# A nanobody against an XRE family transcriptional regulator

Let's begin with the starting design, a nanobody that lay with its CDR2 and CDR3 loops against an XRE family transcriptional regulator, possibly just one domain of it. Every structure and outcome here was computed by a model, and nothing was measured at the bench.

The target: MDKDLAHRNILSRFYQALDDLIAKKIIRGVNTYCRLYGIDRRNLTKQREDLSRSIFDVSWLVPLVSVYNISATWLLTGTGEMYT

The starting nanobody: EVQLVESGGGLVQPGGSLRLSCAASGRISKGMILAWFRQAPGQEREFVAGIVLIFGNKLYADSVRGRFTNSRDNSKNTLYLQMNSLRAEDTAVYYCAAIVNVPDIDDLWDSAVDYWGQGTLVTVSS

Modelled complex:
Amino acid sequence: MDKDLAHRNILSRFYQALDDLIAKKIIRGVNTYCRLYGIDRRNLTKQREDLSRSIFDVSWLVPLVSVYNISATWLLTGTGEMYT
Amino acid sequence: EVQLVESGGGLVQPGGSLRLSCAASGRISKGMILAWFRQAPGQEREFVAGIVLIFGNKLYADSVRGRFTNSRDNSKNTLYLQMNSLRAEDTAVYYCAAIVNVPDIDDLWDSAVDYWGQGTLVTVSS
Repeated sequence: MDKDLAHRNILSRFYQALDDLIAKKIIRGVNTYCRLYGIDRRNLTKQREDLSRSIFDVSWLVPLVSVYNISATWLLTGTGEMYT
Repeated sequence: EVQLVESGGGLVQPGGSLRLSCAASGRISKGMILAWFRQAPGQEREFVAGIVLIFGNKLYADSVRGRFTNSRDNSKNTLYLQMNSLRAEDTAVYYCAAIVNVPDIDDLWDSAVDYWGQGTLVTVSS
């Protein structure tokens, strides 16, 4: 797997997990995630619009794992289940 | 099982300052919000201030913004509330609280709290 594909796949899984939290009503929306964890919503939206961009901050992944039980292995590799 | 013990309440004149402390112990996860709530006589408990532990983001109710400052020491075992420019309306029992998660930042109600401290009384009176 080349580095650009690995980058885009990790970001794709980040947004997939975020969308799943919203669908399950664990959080009300993207703005909740951004406001709680100090993430710039404009950058999060811009990165989603083009996964090849490099405005992503790896710290954006941390609350998914630490708070919402998203698997770090699944986020980084796509293997296993989304939730631990 | 989180234990929360507040201290620092007392009598203070309008315009004065007071600093509350909350000793937190037990299973405190980085995903929690540590917060201050208060309850005036005849009122519901209301959110005052909070710290989202994972990155330390600070949250304030509009009624206290600019007057109150919450903080957490480097040991992460003690939560503080510095209350300045106190008014009679700030008279309440102040509670330390731990919240495991909240679906929306605007839903910081007393029902969202998983663990409460015993409370400490603050009286603002001349």

Numbering runs sequentially along each chain, not by an antibody scheme. In CDR2, Val52, Ile54 and Phe55 covered a largely hydrophobic, helical patch around target Leu36, Tyr37, Val62 and Pro63, while Asn57 hydrogen-bonded to the backbone of target Arg35. In CDR3, Val102 and Ile105 met target Leu36, and Pro103 made a backbone hydrogen bond with Arg28, in a target loop. Binder Asp104 and Asp107 formed salt bridges with that arginine, and Asp106 with target Arg35.

Each trial was built on the best design so far and compared with it.

## p.Phe55Ala

First we examined p.Phe55Ala. Predicted binding was greatly diminished. The phenyl ring had covered target Tyr37, Ser59, Val62 and Pro63; with alanine, the model could not place the binder reliably. A methyl group presumably buried too little of that surface.

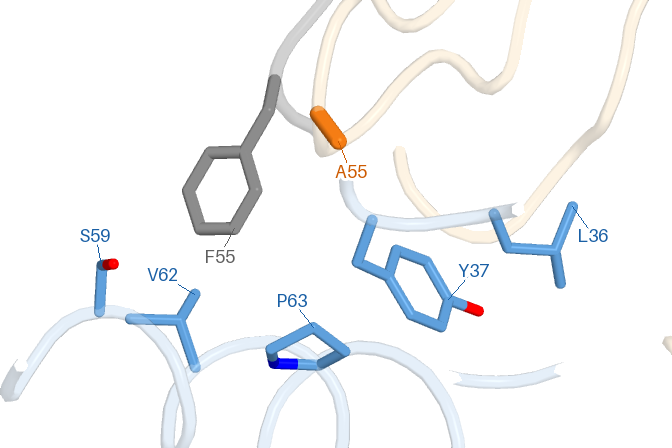
Binder p.Phe55Ala near target Tyr37, Val62 and Pro63, with the old side chain gray, the new one orange and target residues blue. In every panel, a dashed line is a polar contact in that particular model; a bond that most other predictions lack is treated as absent in the text.

## p.Gly31Ser/p.Ile54Trp/p.Asp104Trp

The binder was altered by p.Gly31Ser/p.Ile54Trp/p.Asp104Trp. Its modelled grip was sharply loosened, and no dependable pose emerged. Gly31, in CDR1, had only grazed target Val67. Tryptophan may have crowded Ile54's site, and Asp104's salt-bridging charge was gone, but these effects could not be separated.

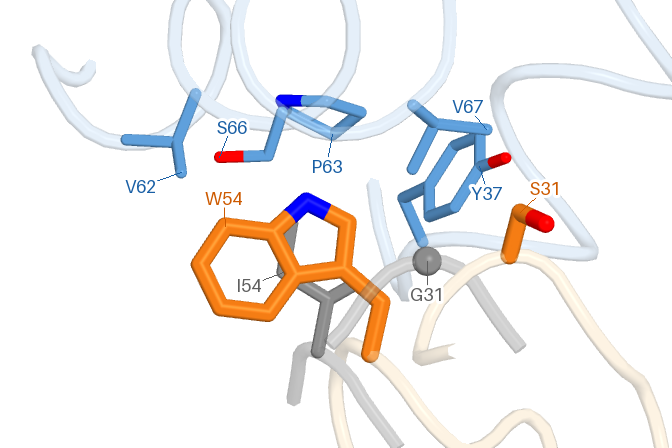
Binder p.Ile54Trp and p.Gly31Ser beside target Tyr37, Pro63 and Val67.

## p.Ile54Leu

Introduce p.Ile54Leu, and what we got was an improvement in predicted binding. Leucine touched the same target residues, Tyr37, Val62 and Pro63, so the contacts alone didn't explain it. Perhaps branching farther from the backbone fitted better. We carried Leu54 forward.

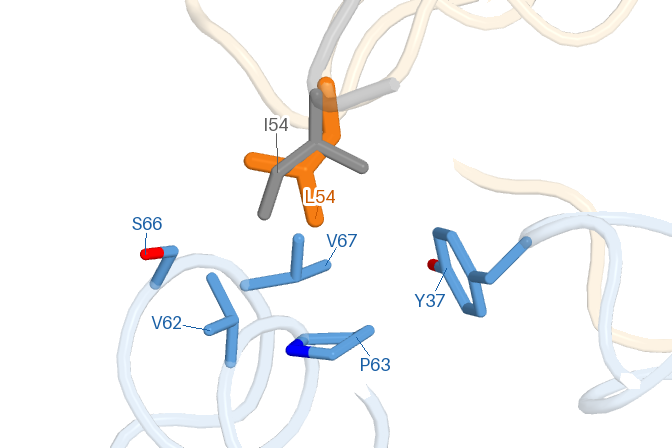
Binder p.Ile54Leu with target Tyr37, Val62 and Pro63.

## p.Val52Leu/p.Asn57Phe/p.Pro103Leu

The binder was changed by p.Val52Leu/p.Asn57Phe/p.Pro103Leu. What followed was severe impairment of predicted binding, with the pose uncertain. Phenylalanine could not reproduce Asn57's hydrogen bond to target Arg35, though extra bulk against target Leu36 or losing proline's rigidity might also have mattered.

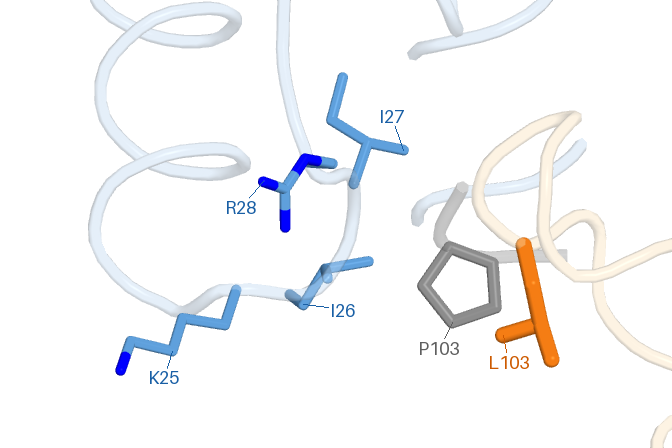
Binder p.Pro103Leu, laid onto the earlier design's pose, beside target Lys25 through Arg28.

## p.Gly31Ala/p.Asp106Asn

For the p.Gly31Ala/p.Asp106Asn variant, computed affinity declined steeply, and the binder found no convincing position. Gly31's contact had been marginal, whereas Asp106 had paired with target Arg35. Neutralizing that charge was the likelier cause, though it wasn't tested alone.

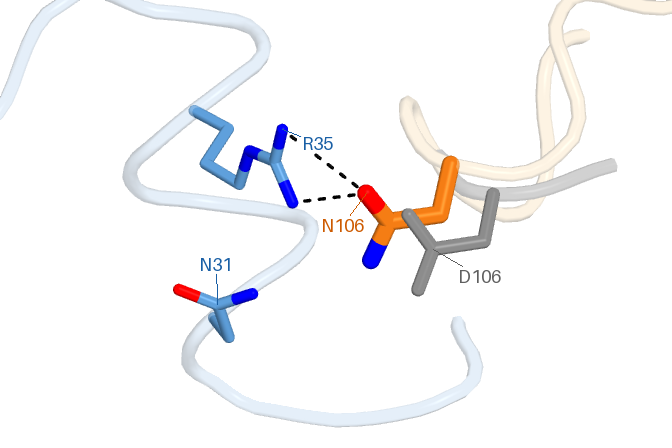
Binder p.Asp106Asn near target Asn31 and Arg35.

## p.Gly31Trp/p.Pro103Leu

Through p.Gly31Trp/p.Pro103Leu the binder was modified again, and its expected affinity fell far. No trustworthy complex formed. Tryptophan may have been too large beside target Val67, or leucine may have unsettled the backbone that bonded to target Arg28.

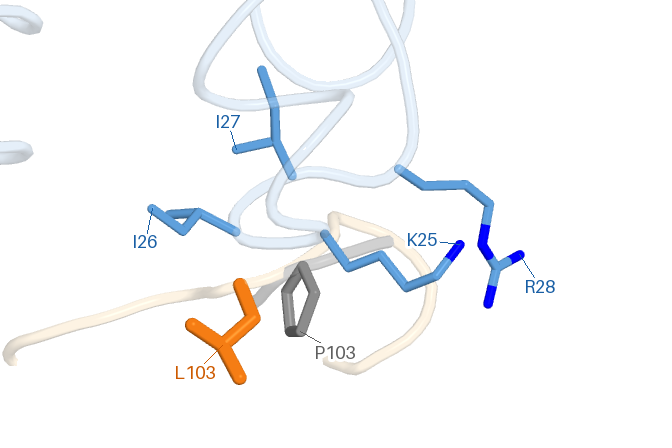
Binder p.Pro103Leu next to target Ile27 and Arg28.

## p.Leu54Lys

Here we examined p.Leu54Lys. Predicted binding was drastically diminished, leaving no reliable pose. Leucine had nestled among target Tyr37, Val62 and Pro63, where burying a charge without a partner would probably be costly.

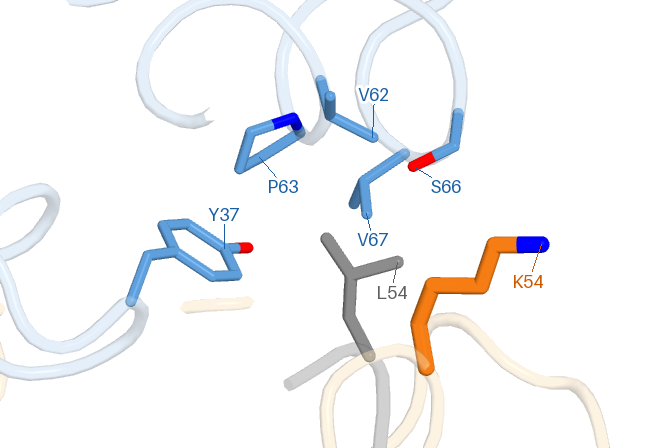
Binder p.Leu54Lys with target Tyr37, Val62 and Pro63.

## p.Asp104Tyr/p.Ile105Asn

The binder was altered by p.Asp104Tyr/p.Ile105Asn. Its modelled grip stayed about as it was. Tyr104 gave up the salt bridge, but lay against target Lys25, Ile27 and Arg28 and took over Pro103's backbone hydrogen bond. Asn105 touched target Arg28, leaving isoleucine's site on Thr32, Arg35 and Leu36. Binder Val102 also reached target Tyr68. Gains apparently offset losses, and we kept neither mutation.

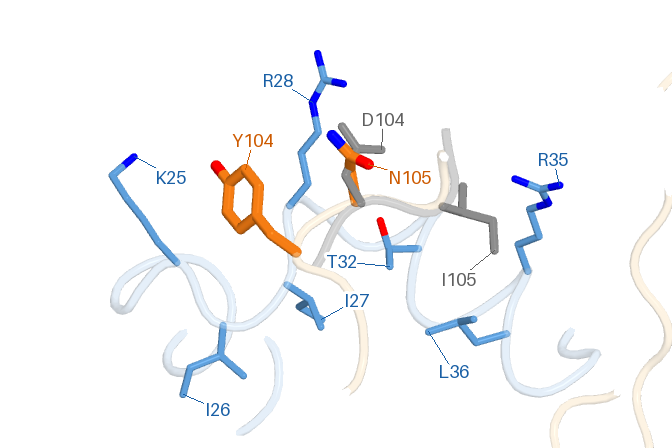
Binder p.Asp104Tyr and p.Ile105Asn with target Lys25, Ile27, Arg28 and Leu36.

## p.Asn57Tyr/p.Ile105Arg/p.Asp106Asn

Introduce p.Asn57Tyr/p.Ile105Arg/p.Asp106Asn, and we got a large decline in predicted binding, without a credible pose. All three original residues had engaged target Arg35. Removing a negative charge and adding a positive one there plausibly turned attraction into repulsion.

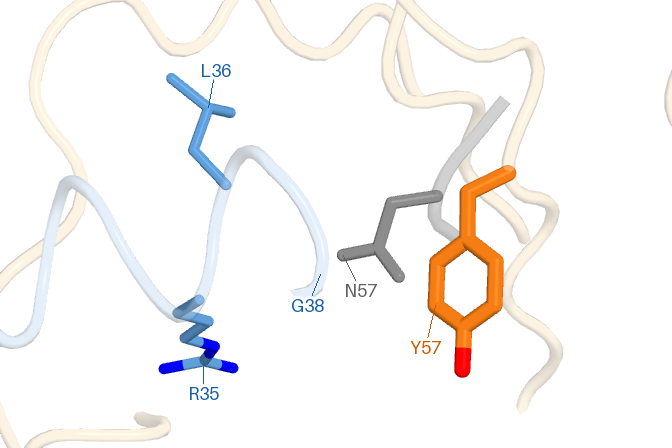
Binder p.Asn57Tyr near target Arg35, Leu36 and Gly38.

## p.Gly31Ser

The binder was changed by p.Gly31Ser. What followed for predicted binding was essentially no net effect. Serine made fuller contact with target Val67, without evident benefit, so glycine stayed. This suggested that the tryptophans had caused the earlier loss involving Ser31.

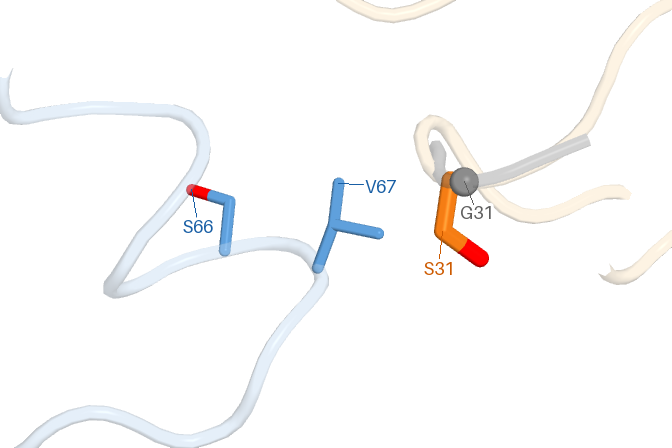
Binder p.Gly31Ser beside target Ser66 and Val67.

## p.Val52Ile/p.Leu54Ser

For the p.Val52Ile/p.Leu54Ser variant, computed affinity declined sharply, and the placement became doubtful. Small, polar serine probably left Leu54's hydrophobic site underfilled, although isoleucine might also have crowded target Leu36 and Tyr37.

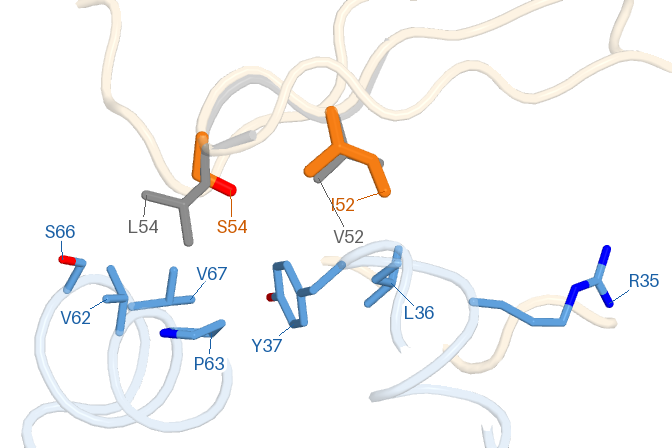
Binder p.Leu54Ser and p.Val52Ile, laid onto the earlier design's pose, near target Leu36, Tyr37 and Pro63.

## p.Pro103Tyr/p.Asp104Asn

It was through p.Pro103Tyr/p.Asp104Asn that the binder was next modified, and its expected affinity rose. Tyr103 retained the backbone hydrogen bond and added packing against target Lys25, Ile27 and Arg28. Asn104 still touched that arginine, without a salt bridge. The ring's broad surface may have outweighed the lost charge. Both mutations went forward.

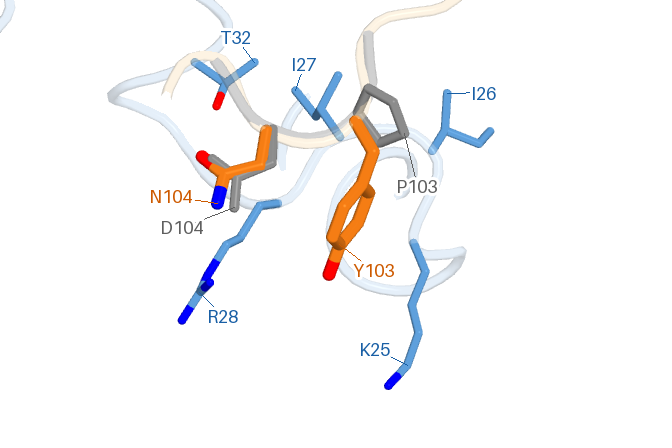
Binder p.Pro103Tyr and p.Asp104Asn with target Lys25, Ile27 and Arg28.

## p.Ile33Tyr/p.Ile105Asn

Here we examined p.Ile33Tyr/p.Ile105Asn. Predicted binding was greatly diminished, and the model settled on no pose. Ile33, in CDR1, had brushed target Leu36; Ile105 had covered target Thr32, Arg35 and Leu36, its backbone bonding to Thr32. Since Asn105 had been tolerated alongside Tyr104, either that context mattered or Tyr33 was too bulky.

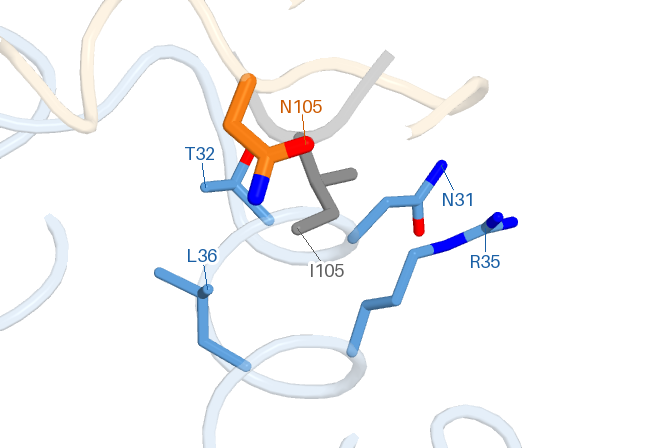
Binder p.Ile105Asn near target Thr32, Arg35 and Leu36.

## p.Phe55Asn/p.Asn57Thr/p.Leu59Tyr

The binder was altered by p.Phe55Asn/p.Asn57Thr/p.Leu59Tyr. Its modelled grip was much loosened. Asn55 hydrogen-bonded to the backbone of target Tyr37 but abandoned Val62 and Pro63. Thr57 lost the bond to target Arg35, while Tyr59, replacing a peripheral leucine, bonded to the backbone of target Arg35 and Leu36. New hydrogen bonds, it seemed, could not repay the lost hydrophobic cover.

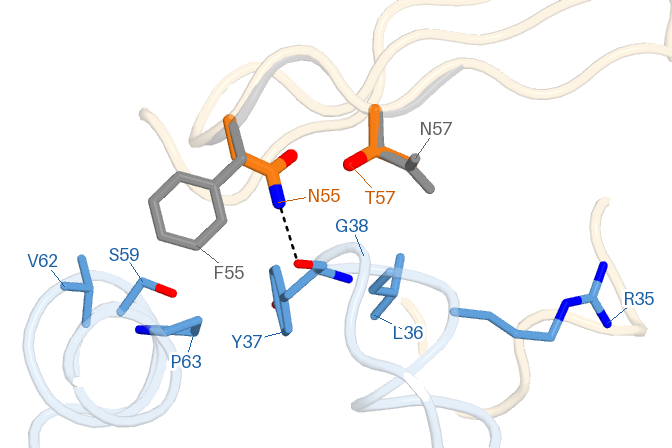
Binder p.Phe55Asn and p.Asn57Thr with target Arg35, Tyr37, Val62 and Pro63.

## p.Asn101Leu/p.Trp109Gly

Introduce p.Asn101Leu/p.Trp109Gly, and we got an improvement in predicted binding. Neither CDR3 residue had touched the target consistently. Leu101 now rested against target Tyr68, a natural partner for a hydrophobic side chain. Gly109 made no lasting contact, though it could have helped by reshaping the loop. We kept both.

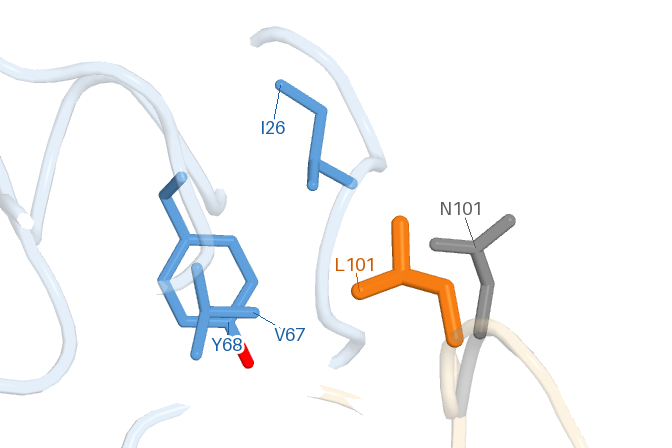
Binder p.Asn101Leu beside target Ile26, Val67 and Tyr68.

## p.Leu101Ile/p.Asn104Gly

The binder was changed by p.Leu101Ile/p.Asn104Gly. What followed was impairment of predicted binding. Ile101 left target Tyr68 and merely skimmed Val67, and Gly104 hardly reached target Arg28. Binder Asp107 regained a salt bridge with that arginine, but Ile105 lost target Thr32, and Asp106 its salt bridge with target Arg35. Perhaps the whole loop had shifted.

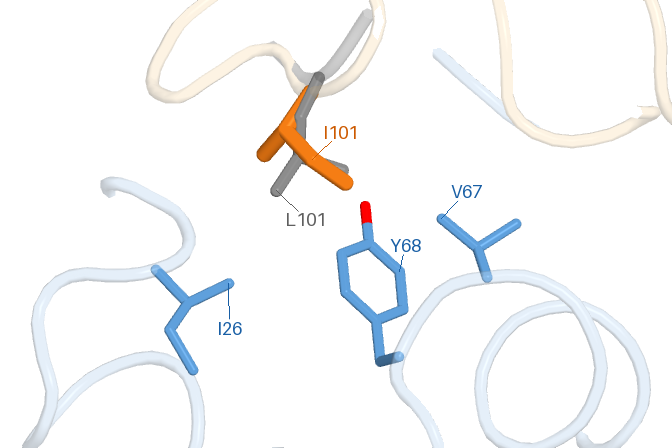
Binder p.Leu101Ile near target Val67 and Tyr68.

## p.Lys30Ser/p.Ile33Leu/p.Asn104Asp

For the p.Lys30Ser/p.Ile33Leu/p.Asn104Asp variant, computed affinity improved. Asp104 restored the salt bridge with target Arg28, while Tyr103 extended to target Ile26 and Asp106 hydrogen-bonded to target Asn31. In CDR1, Ser30 came lightly against target Ser66 and Val67, and Leu33 drew away from target Leu36. The recovered charge pair was a plausible contributor, though not isolated. All three went forward.

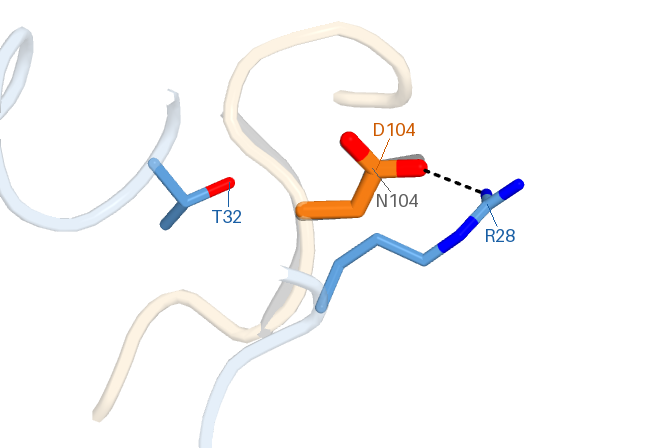
Binder p.Asn104Asp with target Arg28 and Thr32.

## p.Val52Leu/p.Tyr103Trp

Through p.Val52Leu/p.Tyr103Trp the binder was modified, and its expected affinity fell. Both larger residues kept their predecessors' partners, while Asn57's hydrogen bond moved from the backbone of target Arg35 to that of Leu36. The contacts explained little; extra bulk may have strained the fit.

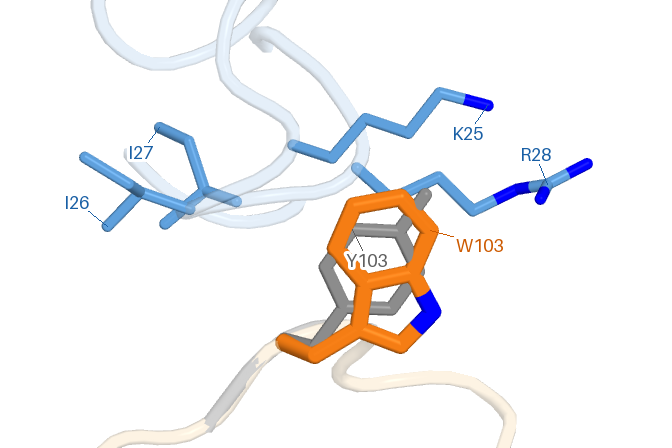
Binder p.Tyr103Trp beside target Lys25, Ile26, Ile27 and Arg28.

## What this target wants

The best design overall carried p.Lys30Ser/p.Ile33Leu/p.Ile54Leu/p.Asn101Leu/p.Pro103Tyr/p.Trp109Gly, with Asp104 back as it began. It had a confidently modelled interface and was predicted to bind far better than the start.

Its sequence: EVQLVESGGGLVQPGGSLRLSCAASGRISSGMLLAWFRQAPGQEREFVAGIVLLFGNKLYADSVRGRFTNSRDNSKNTLYLQMNSLRAEDTAVYYCAAIVLVYDIDDLGDSAVDYWGQGTLVTVSS

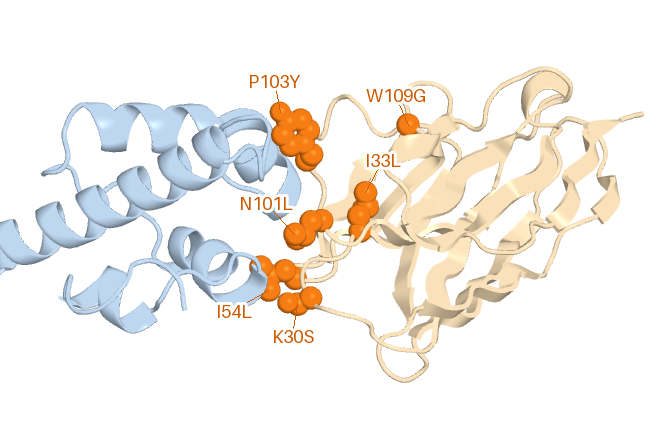
The final complex, with the target pale blue, the binder pale orange and side chains that differ from the start as orange spheres.

So what did the predictions favor? In CDR2, they favored Val52, Leu54 and Phe55 covering the hydrophobic patch around target Tyr37, with Asn57 bonding to the nearby backbone. In CDR3, they favored aromatic Tyr103 along the target loop from Lys25 to Arg28, hydrophobic Val102 and Ile105 against target Leu36, and acidic Asp104 and Asp106 facing target Arg28 and Arg35. Leu101 belonged to an improved design, though its contact with target Tyr68 was not among the final interface's main features.

The clearest things to avoid were shrinking binder Phe55 and putting a charged lysine at position 54. Less certainly, because the mutations came in groups, the predictions disfavored neutralizing Asp106, replacing Asn57, and adding bulk at binder positions 33, 52 and 54.